Researcher: The target is a DUF4878 domain-containing protein from Bacteroidota: MKKTGFFALCILIMAASCSRQQNPTGIARDFLQAFFSSDYQQAREYAAPELFEILDQTQAILDSLEEVEYEEVKSYLSAINITVEDPEEVTKDTVRLRYRVEFSRLPEPGESTLSLRKIKGTWKVYALD

The starting antibody Fv, with each chain numbered sequentially, is: VH: QVQLQESGPGLVKPSETLSLTCTVSGFSVSGAPWHWVRQAPGKGLEWLGVIVLYGGTNYNTPFTSRLTISVDTSKNQFSLKLSSVTAADTAVYYCARRNKDGIQHWGQGTLVTVSS VL: EIVLTQSPDFQSVTPKEKVTITCRASQSVGNKLHWYQQKPDQSPKLLIKHASTLLSGIPSRFSGSGSGTDFTLTINSLEAEDAATYYCQQASGTTKTFGQGTKLEIK

In silico complex, binder last:
Amino acid sequence: MKKTGFFALCILIMAASCSRQQNPTGIARDFLQAFFSSDYQQAREYAAPELFEILDQTQAILDSLEEVEYEEVKSYLSAINITVEDPEEVTKDTVRLRYRVEFSRLPEPGESTLSLRKIKGTWKVYALD
Amino acid sequence: QVQLQESGPGLVKPSETLSLTCTVSGFSVSGAPWHWVRQAPGKGLEWLGVIVLYGGTNYNTPFTSRLTISVDTSKNQFSLKLSSVTAADTAVYYCARRNKDGIQHWGQGTLVTVSS
Amino acid sequence: EIVLTQSPDFQSVTPKEKVTITCRASQSVGNKLHWYQQKPDQSPKLLIKHASTLLSGIPSRFSGSGSGTDFTLTINSLEAEDAATYYCQQASGTTKTFGQGTKLEIK
């Protein structure tokens, strides 16, 4: 009884902690997956306020496309592959990491860096290169 | 206010690669779409192609094997490469920004002459 | 491939007269057709978007009409500064095309 109850409680706490206390690599992957698949509402959940204008501007770019161009962009955004490297600590609460994104049917992968900072115990993306 | 400026060599030899750069100011180059249009002397406008969000491209049919459009976010530039040029590729080349309302921003144009 | 055919290729016109330029598409482009003006040694300038909507700052003597395959640009009272080449452009597909151009000169 006591060991089973403790184990069940630890699992529930760990599951909740994973969603809020993911290491910066997990947050980065989740942000990049959302951002490069054009889910800017979801990407906002992983972003610090410094990125909100960029997310809004990128959404506005999509909204300004002609229908046929939008459909083409949507088709290669429907299947993406994200690779993130190990984070480089910049400060105790700030990291930088390199990433690679591959899009369906595009010949060249995108490669760049991503910066995260800790805000109220949660890692958030605050800069994209 | 978006400003566009073409740059590159004014003279290219036949069979070589024509390479041009458009420098963007007043707007992020990541905010595609970005277009290239050319005009041979005394002739009409010819749309070459576009690069859209995240690097997708569409090229005018005659150019699909020779044309490459790319973006350099670190320099806020996008570029054109046209391989295996001939005298028929002599033209004024324009970079441009387009949305669903048409092309509203044009560069000044740069003449490229293909001559041996 | 959508081909745009303009008519006429060239027209010599008298000031104050009405000028009509046509653009015919090889297949329907809906209202996804734009008109550009290009004066000598200048970059093109967007005049009319979506077949009939004038851009801000364009004189009201310019108007556009049509949909589908047949489009018209009209200059109701030609002025000397309207001497230019005019192009239609379709934007209904992922590739874009221009008409061959219509050159207007003043008599």

Modeller: Every structure and binding effect here is computed rather than measured.

Researcher: What does heavy Y54M do?

Modeller: The modelled interaction gets much weaker. Heavy Y54, in CDR-H2, nestles against target F35, F36, L77 and F103, and hydrogen-bonds to target Y40 and the F35 backbone. The mutant has no reliable pose, but a flexible methionine probably fills this aromatic pocket less well than a ring.

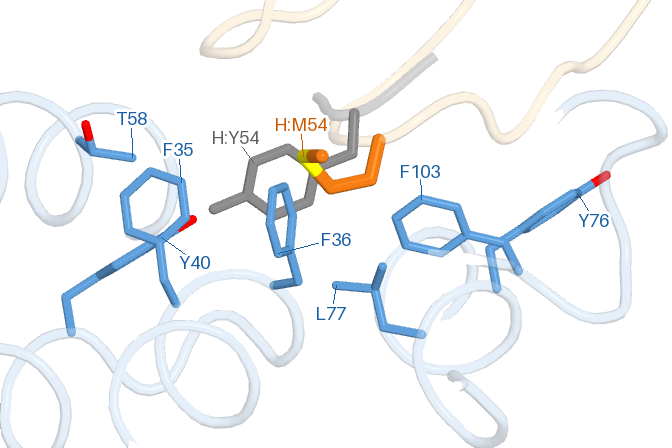
Heavy Y54M, with the old side chain gray, the new one orange, and target residues including F35, F36 and Y40 blue. Here and below, any dashes link polar atoms that lie close in one sampled model; the text counts only contacts that most of the models share.

Researcher: And heavy N58E?

Modeller: It is computed to be unfavorable. Heavy N58, also in CDR-H2, only grazes target E72. The mutant cannot be placed with confidence, so repulsion between the glutamates is only an inference.

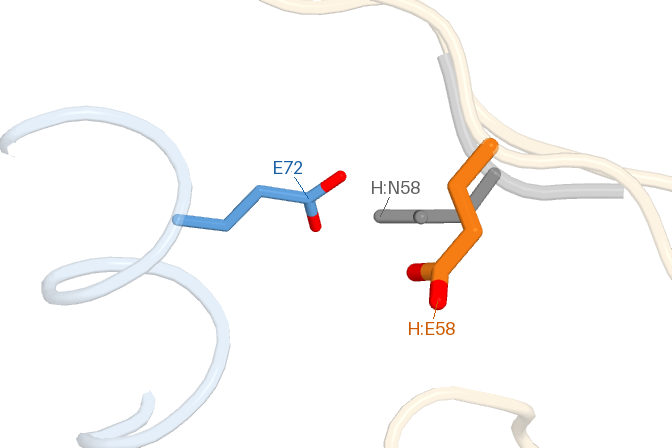
Heavy N58E beside target E72, laid onto the template's pose.

Researcher: What about heavy N58F?

Modeller: The calculation favors it, and this mutant becomes the template for further edits. The phenylalanine lies against target E72, probably covering the carbon portion of that side chain without adding a like charge.

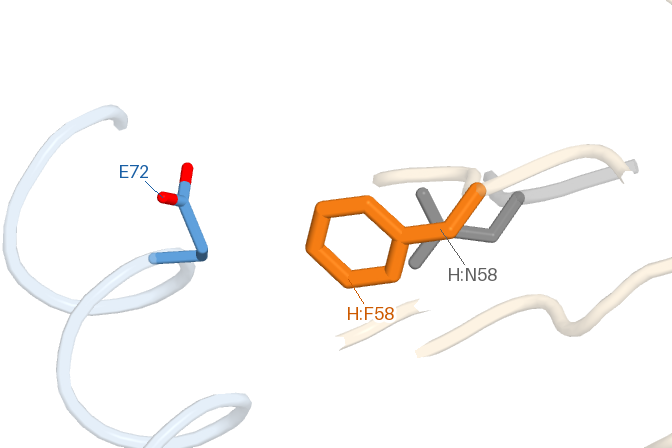
Heavy N58F beside target E72.

Researcher: How do heavy L53P and heavy R98Y fare together?

Modeller: They are strongly disfavored by the calculation. In the template, heavy L53 touches target V73 and its backbone hydrogen-bonds to target Y76. Heavy R98, in CDR-H3, rests on target E66 and forms a salt bridge with E69. No dependable pose emerges for the mutant. Proline might distort CDR-H2, but this pair cannot separate the two effects.

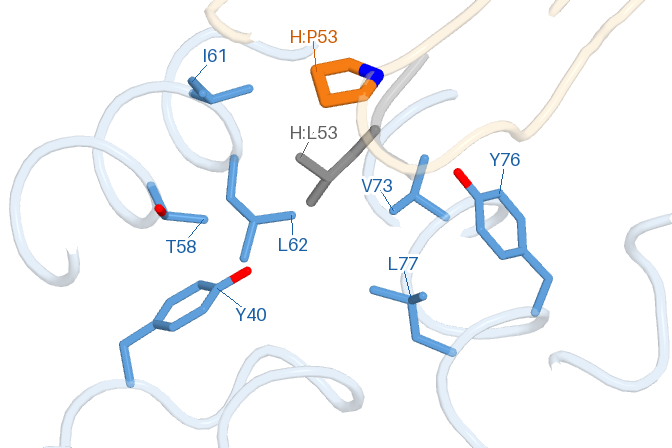
Heavy L53P laid onto the template's pose, near target L62, V73 and Y76.

Researcher: And heavy L53W alone?

Modeller: The modelled interaction becomes far weaker. The mutant's placement is uncertain, but tryptophan may be too bulky for the space leucine occupies beside target V73 and Y76.

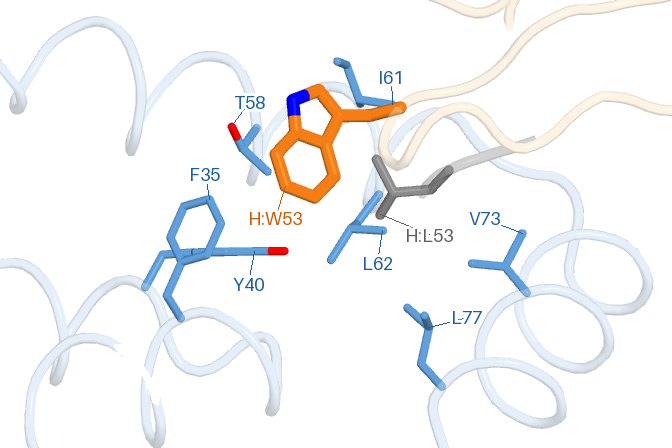
Heavy L53W among target T58, I61, L62 and V73.

Researcher: What happens with heavy Y54F plus light G93K?

Modeller: The modelled interaction gets stronger, and both edits enter the template. Heavy F54 gives up the tyrosine's hydrogen bonds but stays in the pocket and also meets target T58, while heavy V52 loses target V73. Light K93, in CDR-L3, only brushes target E66 and V68. The pocket may prefer a nonpolar ring, or lysine may suit the acidic surroundings; neither edit can take the credit alone.

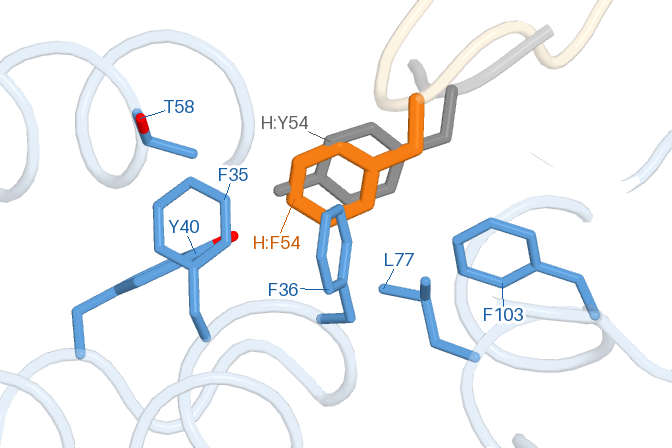
Heavy Y54F with target F35, F36, Y40, T58, L77 and F103.

Researcher: What does heavy G56I do?

Modeller: It is computed to be highly favorable and is carried forward. Glycine at this CDR-H2 position hardly reaches target Y76 and L106, whereas isoleucine presses against V73 and Y76. Burying that hydrophobic helix face probably explains the gain. Heavy P33 also gains target I61, heavy F58 gains target V73, and heavy R98 hydrogen-bonds to the target S64 backbone. In exchange, heavy L53 loses its bond to target Y76, and heavy R98 leaves target E66.

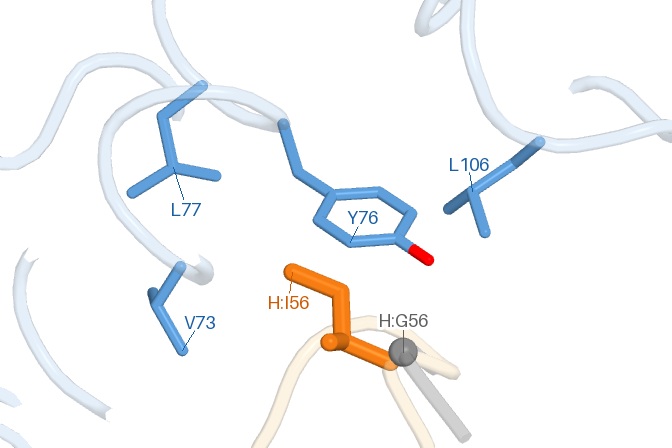
Heavy G56I with target V73, Y76, L77 and L106.

Researcher: How about heavy F54M?

Modeller: The calculation strongly disfavors it. Methionine still touches target F35, F36 and L77 but misses F103. Contacts also shift elsewhere, with light K32 losing its salt bridge to target E66 and light K96 gaining one. Together with heavy Y54M, this suggests the pocket needs the breadth of a ring.

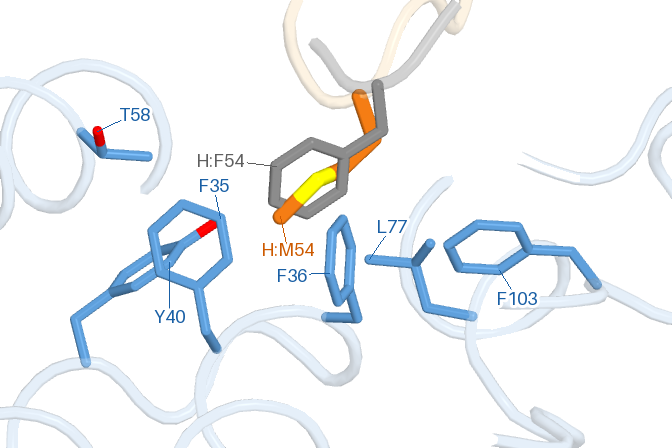
Heavy F54M with target F35, F36, L77 and F103.

Researcher: And light K32R?

Modeller: The modelled interaction is about the same, so the template keeps lysine. Either residue at this CDR-L1 position lies against target E66 and forms a salt bridge with it, so the two positive side chains appear interchangeable.

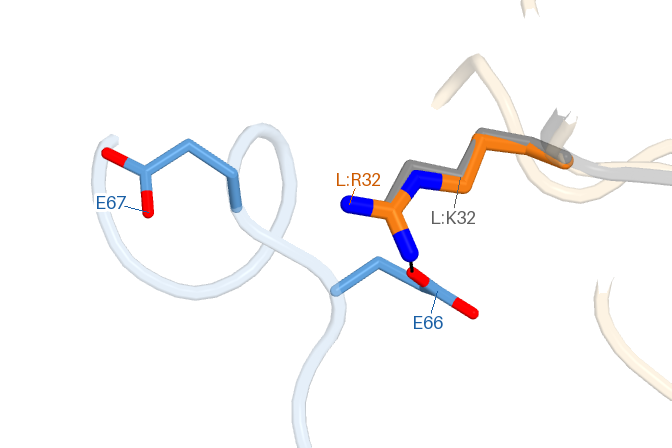
Light K32R near target E66 and E67.

Researcher: What comes of heavy F58Y?

Modeller: It makes the modelled interaction much weaker. The ring keeps target E69 and E72 but loses V73, and light K32 and H50 no longer sit snugly against target E66. The added hydroxyl may be costly to bury or may displace the ring, though these modest changes don't fully explain so large a drop.

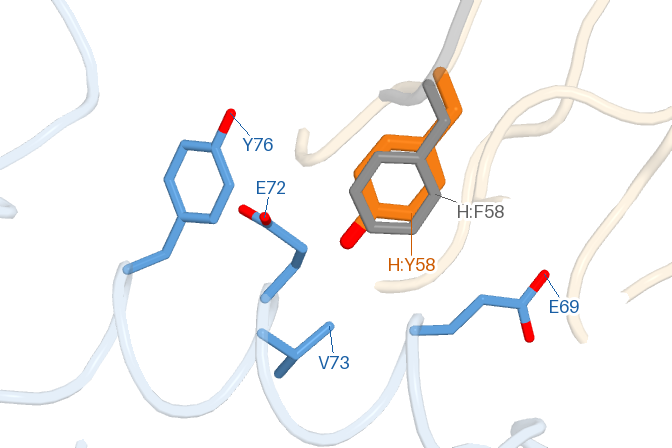
Heavy F58Y with target E69, E72, V73 and Y76.

Researcher: What about heavy R98Y by itself?

Modeller: It is computed to be roughly neutral and is not kept. Arginine's bond to the target S64 backbone and its salt bridge with E69 give way to a tyrosine that leans on and hydrogen-bonds to target E66. Hydrophobic contacts gained by the heavy chain may offset those the light chain loses at E66. This points toward heavy L53P as the problem in the earlier pair, although the template has since changed.

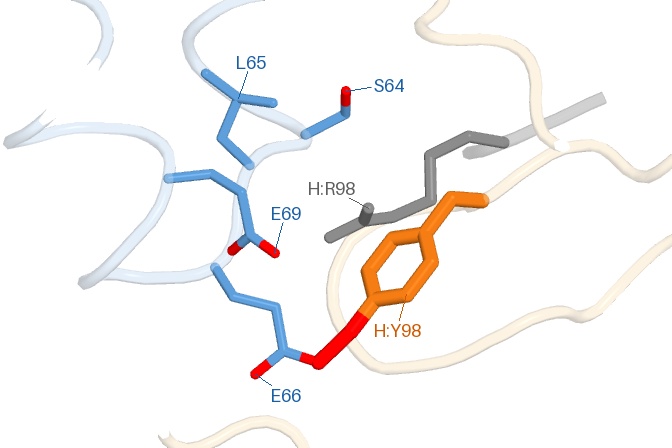
Heavy R98Y with target S64, L65, E66 and E69.

Researcher: And heavy V52N with heavy F54Y?

Modeller: That pair is computed to be very unfavorable, and its pose is unreliable. In the template, heavy V52 rests against target L65 and heavy F54 fills the aromatic pocket. Earlier designs accommodate the tyrosine, so a polar asparagine beside leucine is the likelier cause, but no mutant isolates it.

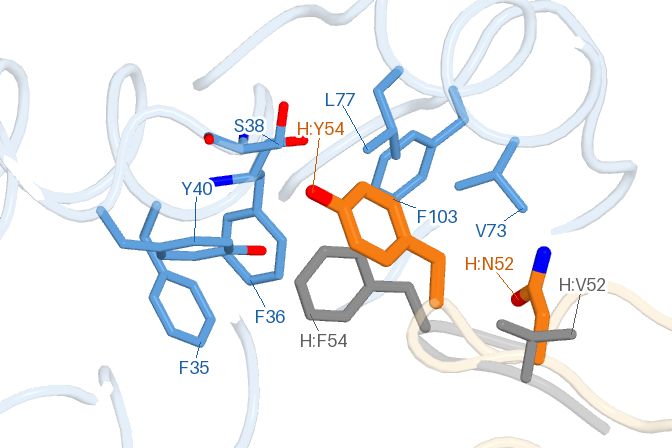
Heavy V52N and F54Y laid onto the template's pose, near target F35, F36, V73 and F103.

Researcher: What does light K96D do?

Modeller: The modelled interaction gets weaker. Light K96, in CDR-L3, forms a salt bridge with target E69, while aspartate makes no lasting contact. Heavy K100 picks up target D63, S64 and E66, but that apparently cannot compensate for reversing a charge beside an acidic surface.

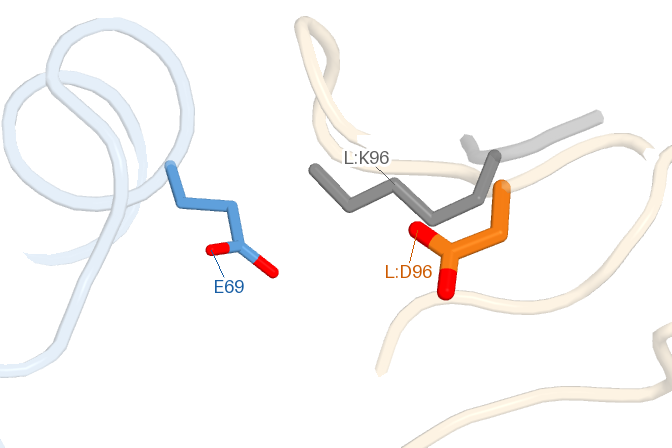
Light K96D near target E69.

Researcher: And light S92V?

Modeller: The calculation shows little change, so serine stays. Both side chains merely skim target V68, suggesting that this CDR-L3 position is too peripheral for valine to help.

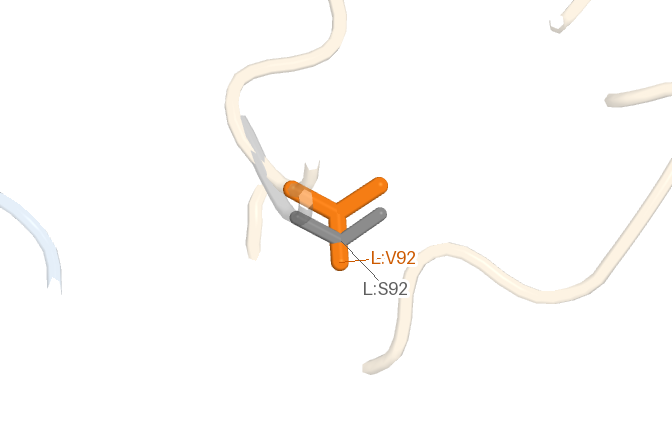
Light S92V, with no target residue close enough to be drawn.

Researcher: How do heavy F58M and heavy R98K fare together?

Modeller: They leave the modelled interaction essentially unchanged, and the template stands. Heavy M58 keeps target E69 and E72 but loses V73, while heavy K98 trades target S64 and E69 for a salt bridge with E66. Heavy V52 and L53 now reach target V73, perhaps compensating. Either edit could be masking the other's effect.

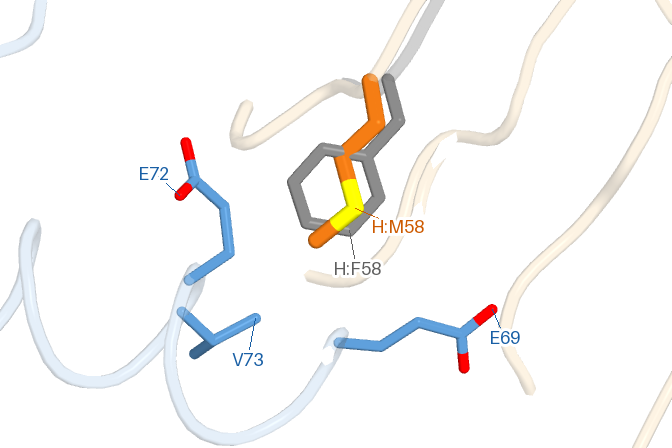
Heavy F58M with target E69, E72 and V73.

Researcher: Which design comes out best overall?

Modeller: The one carrying heavy Y54F, G56I and N58F with light G93K. Its modelled interaction is much stronger than the starting design's, and its interface is confidently predicted: VH: QVQLQESGPGLVKPSETLSLTCTVSGFSVSGAPWHWVRQAPGKGLEWLGVIVLFGITFYNTPFTSRLTISVDTSKNQFSLKLSSVTAADTAVYYCARRNKDGIQHWGQGTLVTVSS VL: EIVLTQSPDFQSVTPKEKVTITCRASQSVGNKLHWYQQKPDQSPKLLIKHASTLLSGIPSRFSGSGSGTDFTLTINSLEAEDAATYYCQQASKTTKTFGQGTKLEIK

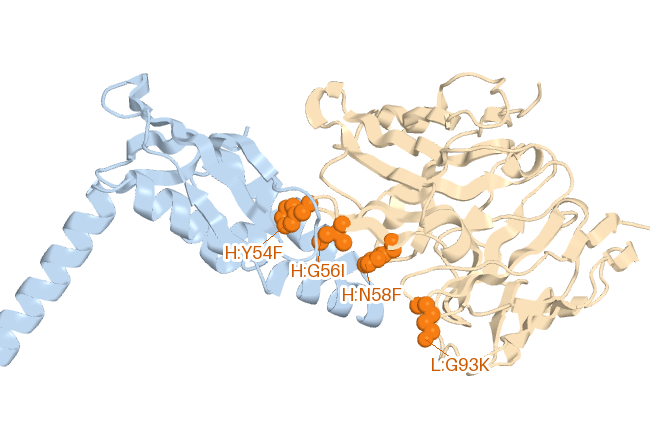
The final complex, with the target pale blue, the binder pale orange, and side chains that differ from the start as orange spheres.

Researcher: So what does this target want from a binder?

Modeller: The predictions favor a hydrophobic CDR-H2. That means an aromatic ring at heavy 54 for target F35, F36, L77 and F103, isoleucine at heavy 56 against target V73 and Y76, and phenylalanine at heavy 58 across target E69, E72 and V73. Aliphatic heavy V52 and L53 cover target L65 and L62.

They also favor positive charge near the acidic stretch, with light K96 facing target E69 and lysine or arginine at light 32 facing target E66. Heavy 98 is more tolerant. They disfavor methionine at heavy 54, tryptophan at heavy 53, glutamate or tyrosine at heavy 58, and aspartate at light 96. Proline at heavy 53 and asparagine at heavy 52 are suspect too, though each appears only in a pair.